# Nanobody variants at the surface of an FCD domain-containing protein

The target, an FCD domain-containing protein from Bacillota: MFKPVKNMKVYEQVVDQIKEMVRVGQIKKGDKLPTERVMAEELQVSRTSIREAMRALEVVGLIESRQGAGNYIREEFDDVLLEPLSIVFMLQNGTNKDIFELREVLELSTIFLSVMRISDEELKKLGELVERFKTSRDEEENVKIDSEFHSIIVKGANNVLITNLLEGVSELVDKFISEGRRAILSDERNRGKLLDFHEKIYLAIKNRDAYSAYKHMQEHFQLIKENI

The starting nanobody: EVQLVESGGGVVQPGGSLRLSCVASRIGVRLFLVAWYRQTPGNQRDWLATIHYDGLTRYADSVKGRFTVSRDNAKNTVYLQMNSLRPEDTALYYCRDQIRDYWGQGTLVTVSS

The site comprises Phe112, Leu113, Met116, Arg117 and Asp120 on one helical stretch of the target, together with Asn207 to Ser212, where Arg208 and Asp209 form a loop between helices. Nanobody residues are numbered sequentially along the chain. All structures and binding changes are computed, and none is confirmed by measurement. Each variant is built on and compared with the current lead, initially the starting nanobody.

## The CDR loops around Phe112 and Met116

The first variant is Leu56→Phe + Gln98→Asp. The binder's Leu56 rests on target Met116 and Arg117, while its Gln98 touches Asp209 and hydrogen-bonds to the backbone of Arg208 and Ala210. Predicted affinity falls sharply. No reliable pose emerges, possibly because the shorter aspartate cannot donate those bonds and brings negative charge near Asp209.

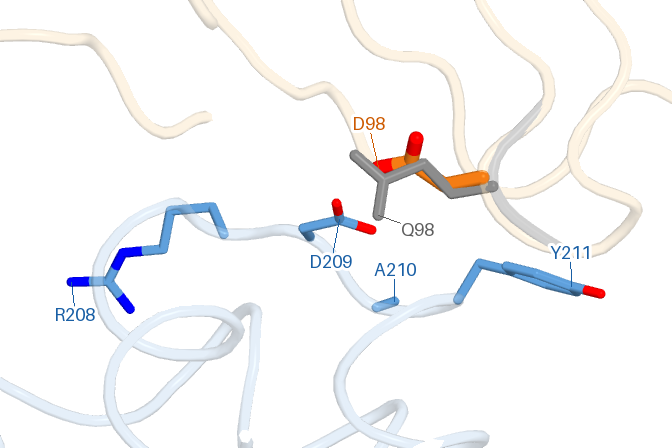
Gln98→Asp overlaid on the earlier pose near Arg208 to Tyr211, with the old side chain gray, the new one orange and target residues blue. The close-ups each come from a single predicted structure, whose polar contacts are dashed; a bond that most other predictions lack is treated as absent in the text.

Ile99→Tyr + Asp101→Asn alters CDR3 residues lying against target Phe112 and Tyr211, respectively. The pair is computed to be favorable and becomes the current lead. Both keep their partners, so the gain may reflect aromatic packing on Phe112, removal of a charge beside Tyr211, or both.

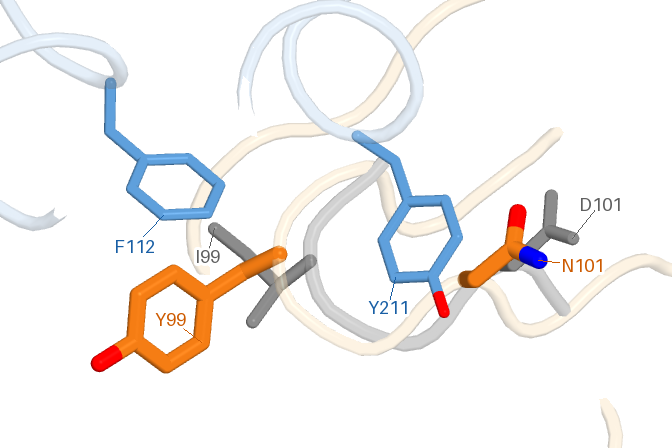
Ile99→Tyr + Asp101→Asn with target Phe112 and Tyr211.

In Phe32→Glu + Leu33→Phe + Gly55→Asp, only Leu33 starts with a stable target contact, to Met116. Predicted affinity rises, and all three swaps are carried forward. Phe33 spans target Phe112, Met116 and Ala210, plausibly covering this nonpolar patch more fully, while Glu32 and Asp55 make no lasting contact. The binder's His52 also gains contacts with Leu113 and the Phe112 backbone.

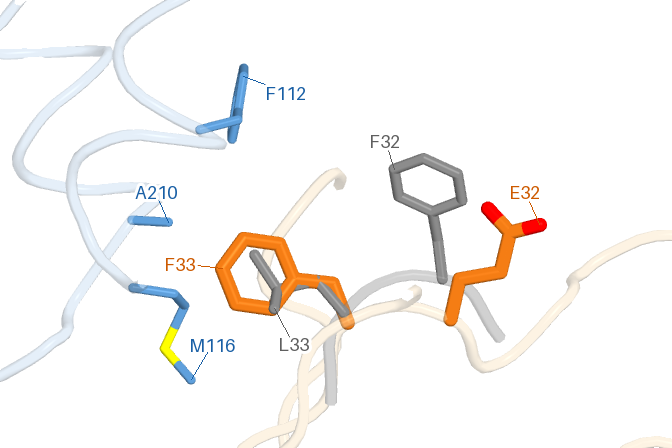
Leu33→Phe and Phe32→Glu with target Phe112, Met116 and Ala210.

Phe33→Leu + Asp55→Gly + Tyr99→Ile + Asn101→Asp restores four starting residues, replacing side chains that touch target Phe112, Met116, Ala210 and Tyr211. This is a poorer predicted binder, and the lead stands. Leu33 reaches only Met116, and the binder's His52 loses its contacts, suggesting thinner coverage of the helix.

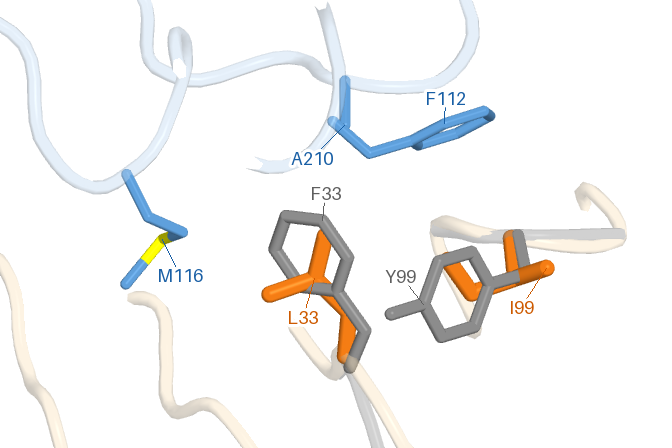
Phe33→Leu and Tyr99→Ile with target Phe112, Met116 and Ala210.

## The Met116 backbone and the Asp209 loop

Leu56→Gln + Arg58→Thr + Arg96→Lys + Gln98→Leu changes both sides of the interface. Leu56 lies on target Met116 and Arg117, Arg58 bonds to the Met116 and Ile118 backbone, Arg96 forms a salt bridge with Asp209, and Gln98 bonds to the Arg208 backbone. The combination is predicted to be very harmful. Its placement is uncertain, perhaps because threonine lacks arginine's reach and leucine's side chain cannot hydrogen-bond.

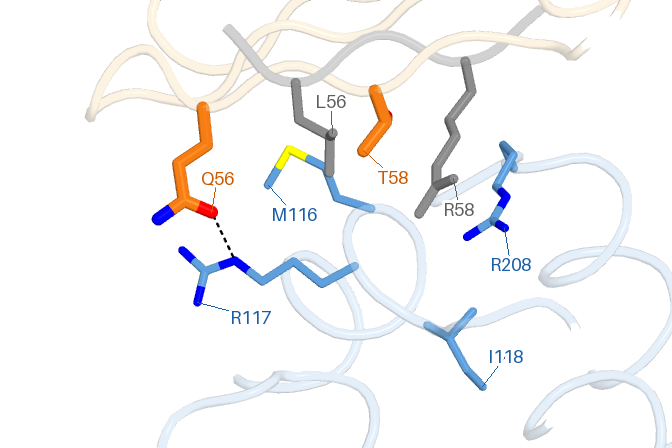
Arg58→Thr and Leu56→Gln with target Met116, Arg117, Ile118 and Arg208.

Thr57→Gly + Arg58→Asn + Asn101→His replaces a residue grazing target Met116, the backbone-binding arginine and a partner of Tyr211. Predicted affinity drops steeply. Asn58 keeps only the Met116 backbone bond, and His101 stays on Tyr211. The binder's Thr50 and His52 lose helix contacts, a loss that new bonds from its Tyr37 apparently cannot offset.

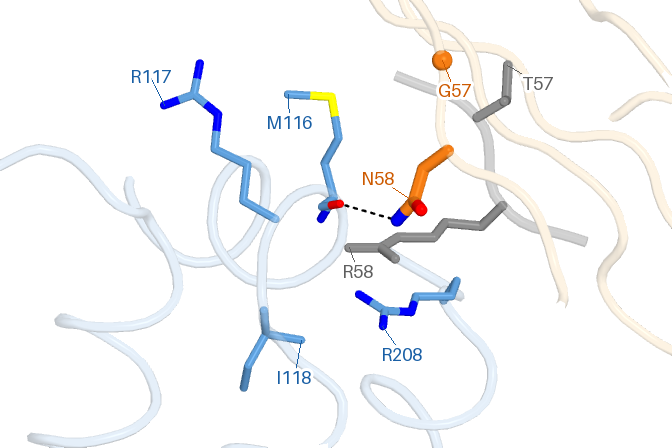
Arg58→Asn and Thr57→Gly with target Met116, Arg117, Ile118 and Arg208.

Thr50→Val + Arg96→Tyr + Asn101→Asp alters the partners of target Met116, Asp209 and Tyr211, respectively. It is computed to be strongly unfavorable. Val50 adds contact with Arg208, and Tyr96 and Asp101 lie against Tyr211, but the Asp209 salt bridge disappears. The added packing probably does not replace that charge pairing.

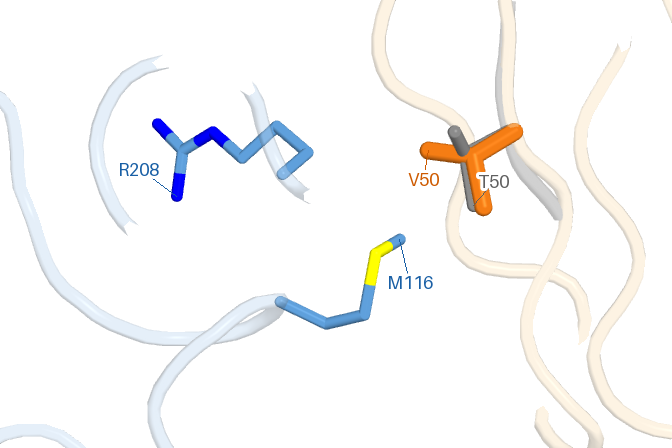
Thr50→Val with target Met116 and Arg208.

Leu56→Phe + Arg58→Thr + Arg96→Val + Tyr99→Lys changes residues touching target Arg117, Met116, Asp209 and Phe112. The result is a much poorer predicted binder. It has no dependable pose, and losing both arginines along with an aromatic ring offers several possible causes.

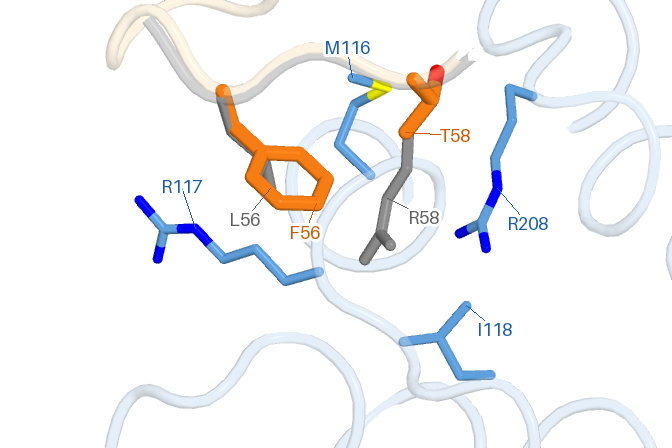
Arg58→Thr and Leu56→Phe overlaid on the earlier pose near target Met116, Arg117, Ile118 and Arg208.

## CDR2 along the helix

His52→Lys + Asp54→Asn + Leu56→Lys + Thr57→Asp remodels CDR2. His52 touches target Phe112, Leu113 and Met116, Asp54 pairs with Arg117, Leu56 rests on Met116 and Arg117, and Thr57 grazes Met116. Predicted affinity rises, making this the current lead.

Lys52 lies on Met116 and Lys56 brushes it, while Asn54 and Asp57 hold no stable contact. The binder's Asp55 now touches Met116 and pairs with Arg117, and its framework Tyr37 bonds to the Asn207 and Arg208 backbone. Its Arg58 releases Ile118 and Arg208, possibly easing repulsion from the latter. The gain may come from this rearrangement, since the swapped residues themselves lose contacts.

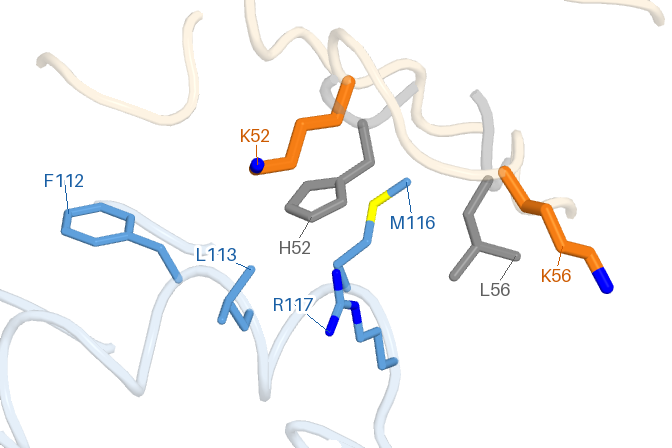
His52→Lys and Leu56→Lys with target Phe112, Leu113, Met116 and Arg117.

## CDR3 near Tyr211, with accompanying CDR2 swaps

Lys56→Ser + Arg96→Asn + Arg100→Ile replaces light contacts with target Met116 and Tyr211, along with Arg96, which now engages Asp209, Tyr211 and Ser212. The set is predicted to be very harmful. None of the new residues keeps a stable contact, the pose shifts, and the binder's Gln98 loses its Arg208 bond. Arg96 may therefore help hold CDR3 in place.

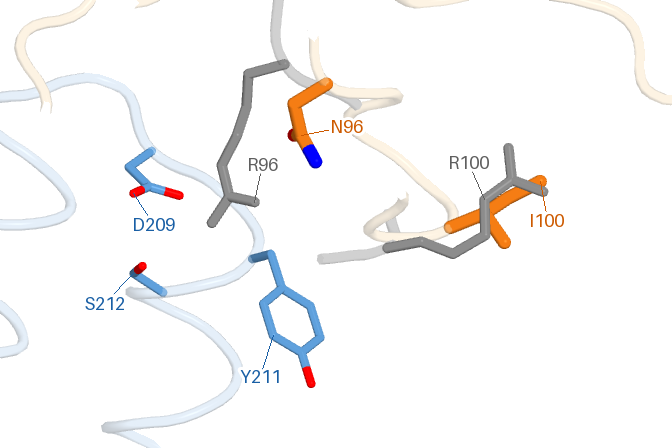
Arg96→Asn and Arg100→Ile with target Asp209, Tyr211 and Ser212.

In Asp97→Tyr + Tyr99→Phe + Arg100→Gln, the outgoing tyrosine lies on target Phe112, and the other two residues skim Tyr211. Predicted affinity falls markedly. The complex cannot be modelled reliably, and those modest original contacts do not explain so large a loss.

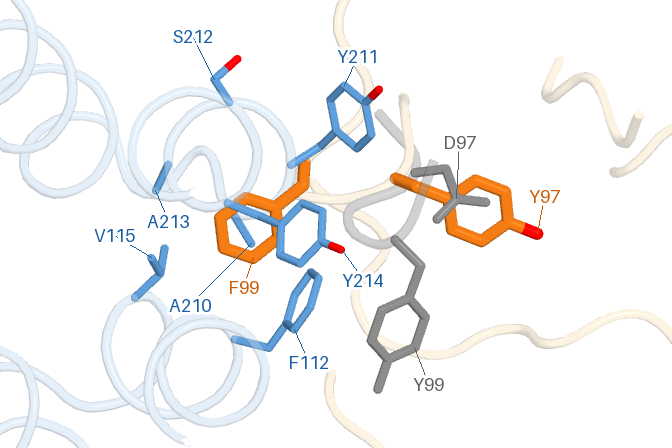
Tyr99→Phe and Asp97→Tyr overlaid on the earlier pose near target Phe112, Val115 and Ala210 to Tyr214.

Asp55→Asn + Arg96→Met + Tyr99→Trp changes the salt-bridge partners of target Arg117 and Asp209, plus the ring against Phe112. The swaps are computed to be highly unfavorable. No convincing pose results, consistent with neutralizing both salt bridges, though the bulkier tryptophan could contribute.

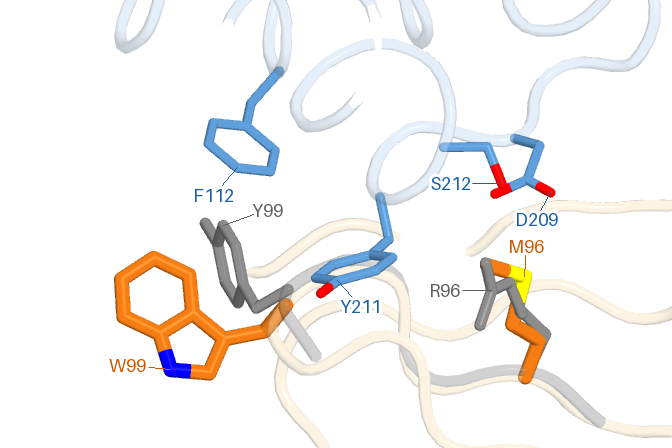
Tyr99→Trp and Arg96→Met overlaid on the earlier pose near target Phe112, Asp209, Tyr211 and Ser212.

Arg58→Ile + Arg96→Tyr + Asn101→Tyr replaces residues contacting target Met116, Asp209 and Tyr211, respectively. This variant is a far poorer predicted binder. Its position is unresolved, probably because the new side chains supply neither a bond to the Met116 backbone nor a positive charge for Asp209.

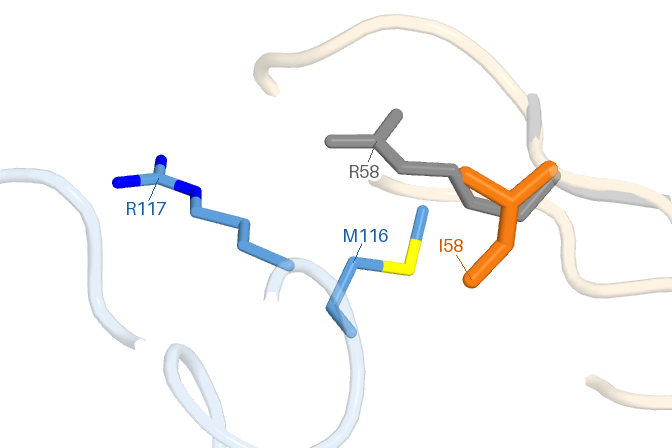
Arg58→Ile overlaid on the earlier pose near target Met116 and Arg117.

Lys52→His + Lys56→Leu + Tyr99→Arg reverts two residues at target Met116 and replaces the ring on Phe112. Predicted affinity declines steeply. All three new residues touch the target only lightly, and the binder loses its Tyr37 bonds and the Asp55 contact with Met116. Arginine may suit Phe112 poorly, but the reversions could share responsibility.

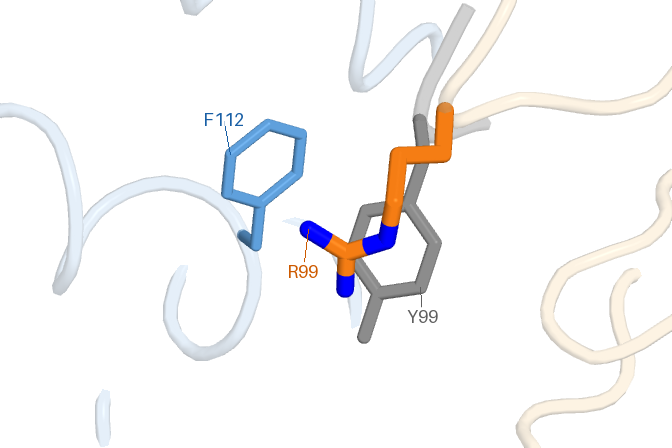
Tyr99→Arg with target Phe112.

Asp55→Ser + Asp97→Gln + Tyr99→Asp + Arg100→Gly alters the partners of target Arg117 and Phe112 and two residues skimming Tyr211. It is predicted to be severely harmful. The binder finds no well-defined position, plausibly because a salt bridge is removed and a charge replaces the ring beside Phe112.

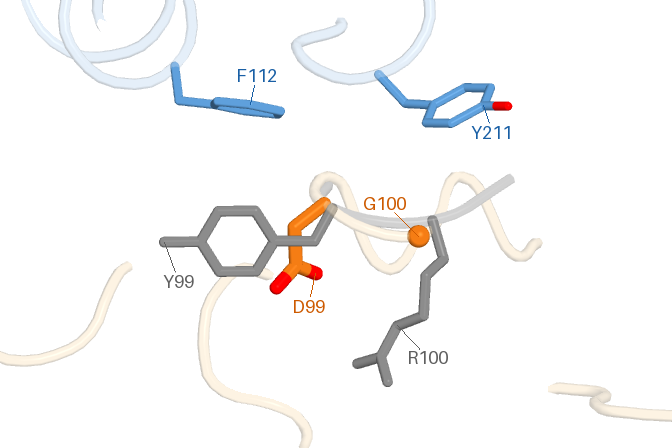
Tyr99→Asp and Arg100→Gly overlaid on the earlier pose near target Phe112 and Tyr211.

## The resulting interface

The best design combines Phe32→Glu + Leu33→Phe + His52→Lys + Asp54→Asn + Gly55→Asp + Leu56→Lys + Thr57→Asp + Ile99→Tyr + Asp101→Asn. It is a far better predicted binder than the starting nanobody, with a confidently modelled interface.

Its sequence is: EVQLVESGGGVVQPGGSLRLSCVASRIGVRLEFVAWYRQTPGNQRDWLATIKYNDKDRYADSVKGRFTVSRDNAKNTVYLQMNSLRPEDTALYYCRDQYRNYWGQGTLVTVSS

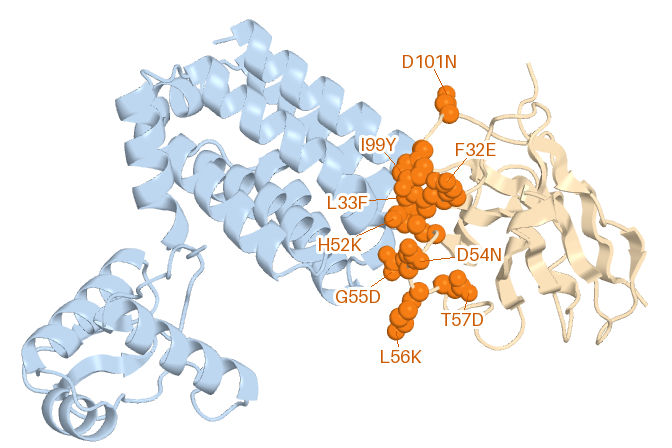
The whole final complex, with the target pale blue, the binder pale orange and side chains that differ from the start as orange spheres.

Because every variant combines swaps, preferences at single positions remain inferences. The predictions favor aromatic cover for the target's nonpolar patch, with binder Phe33 across Phe112, Met116 and Ala210, and Tyr99 against Phe112. They also favor complementary charges, with binder Arg96 facing Asp209 and Asp55 facing Arg117, and a neutral Asn101 beside Tyr211.

The exposed target backbone appears to need hydrogen-bond donors: binder Arg58 at Met116, Gln98 at Arg208, and Tyr37 at Asn207 and Arg208. Binder positions 52, 54, 56 and 57 accept polar or charged residues when changed together. The predictions argue against replacing Arg58, Arg96 or Gln98, or placing a charge at position 99, since every variant that does so is computed to bind far more weakly.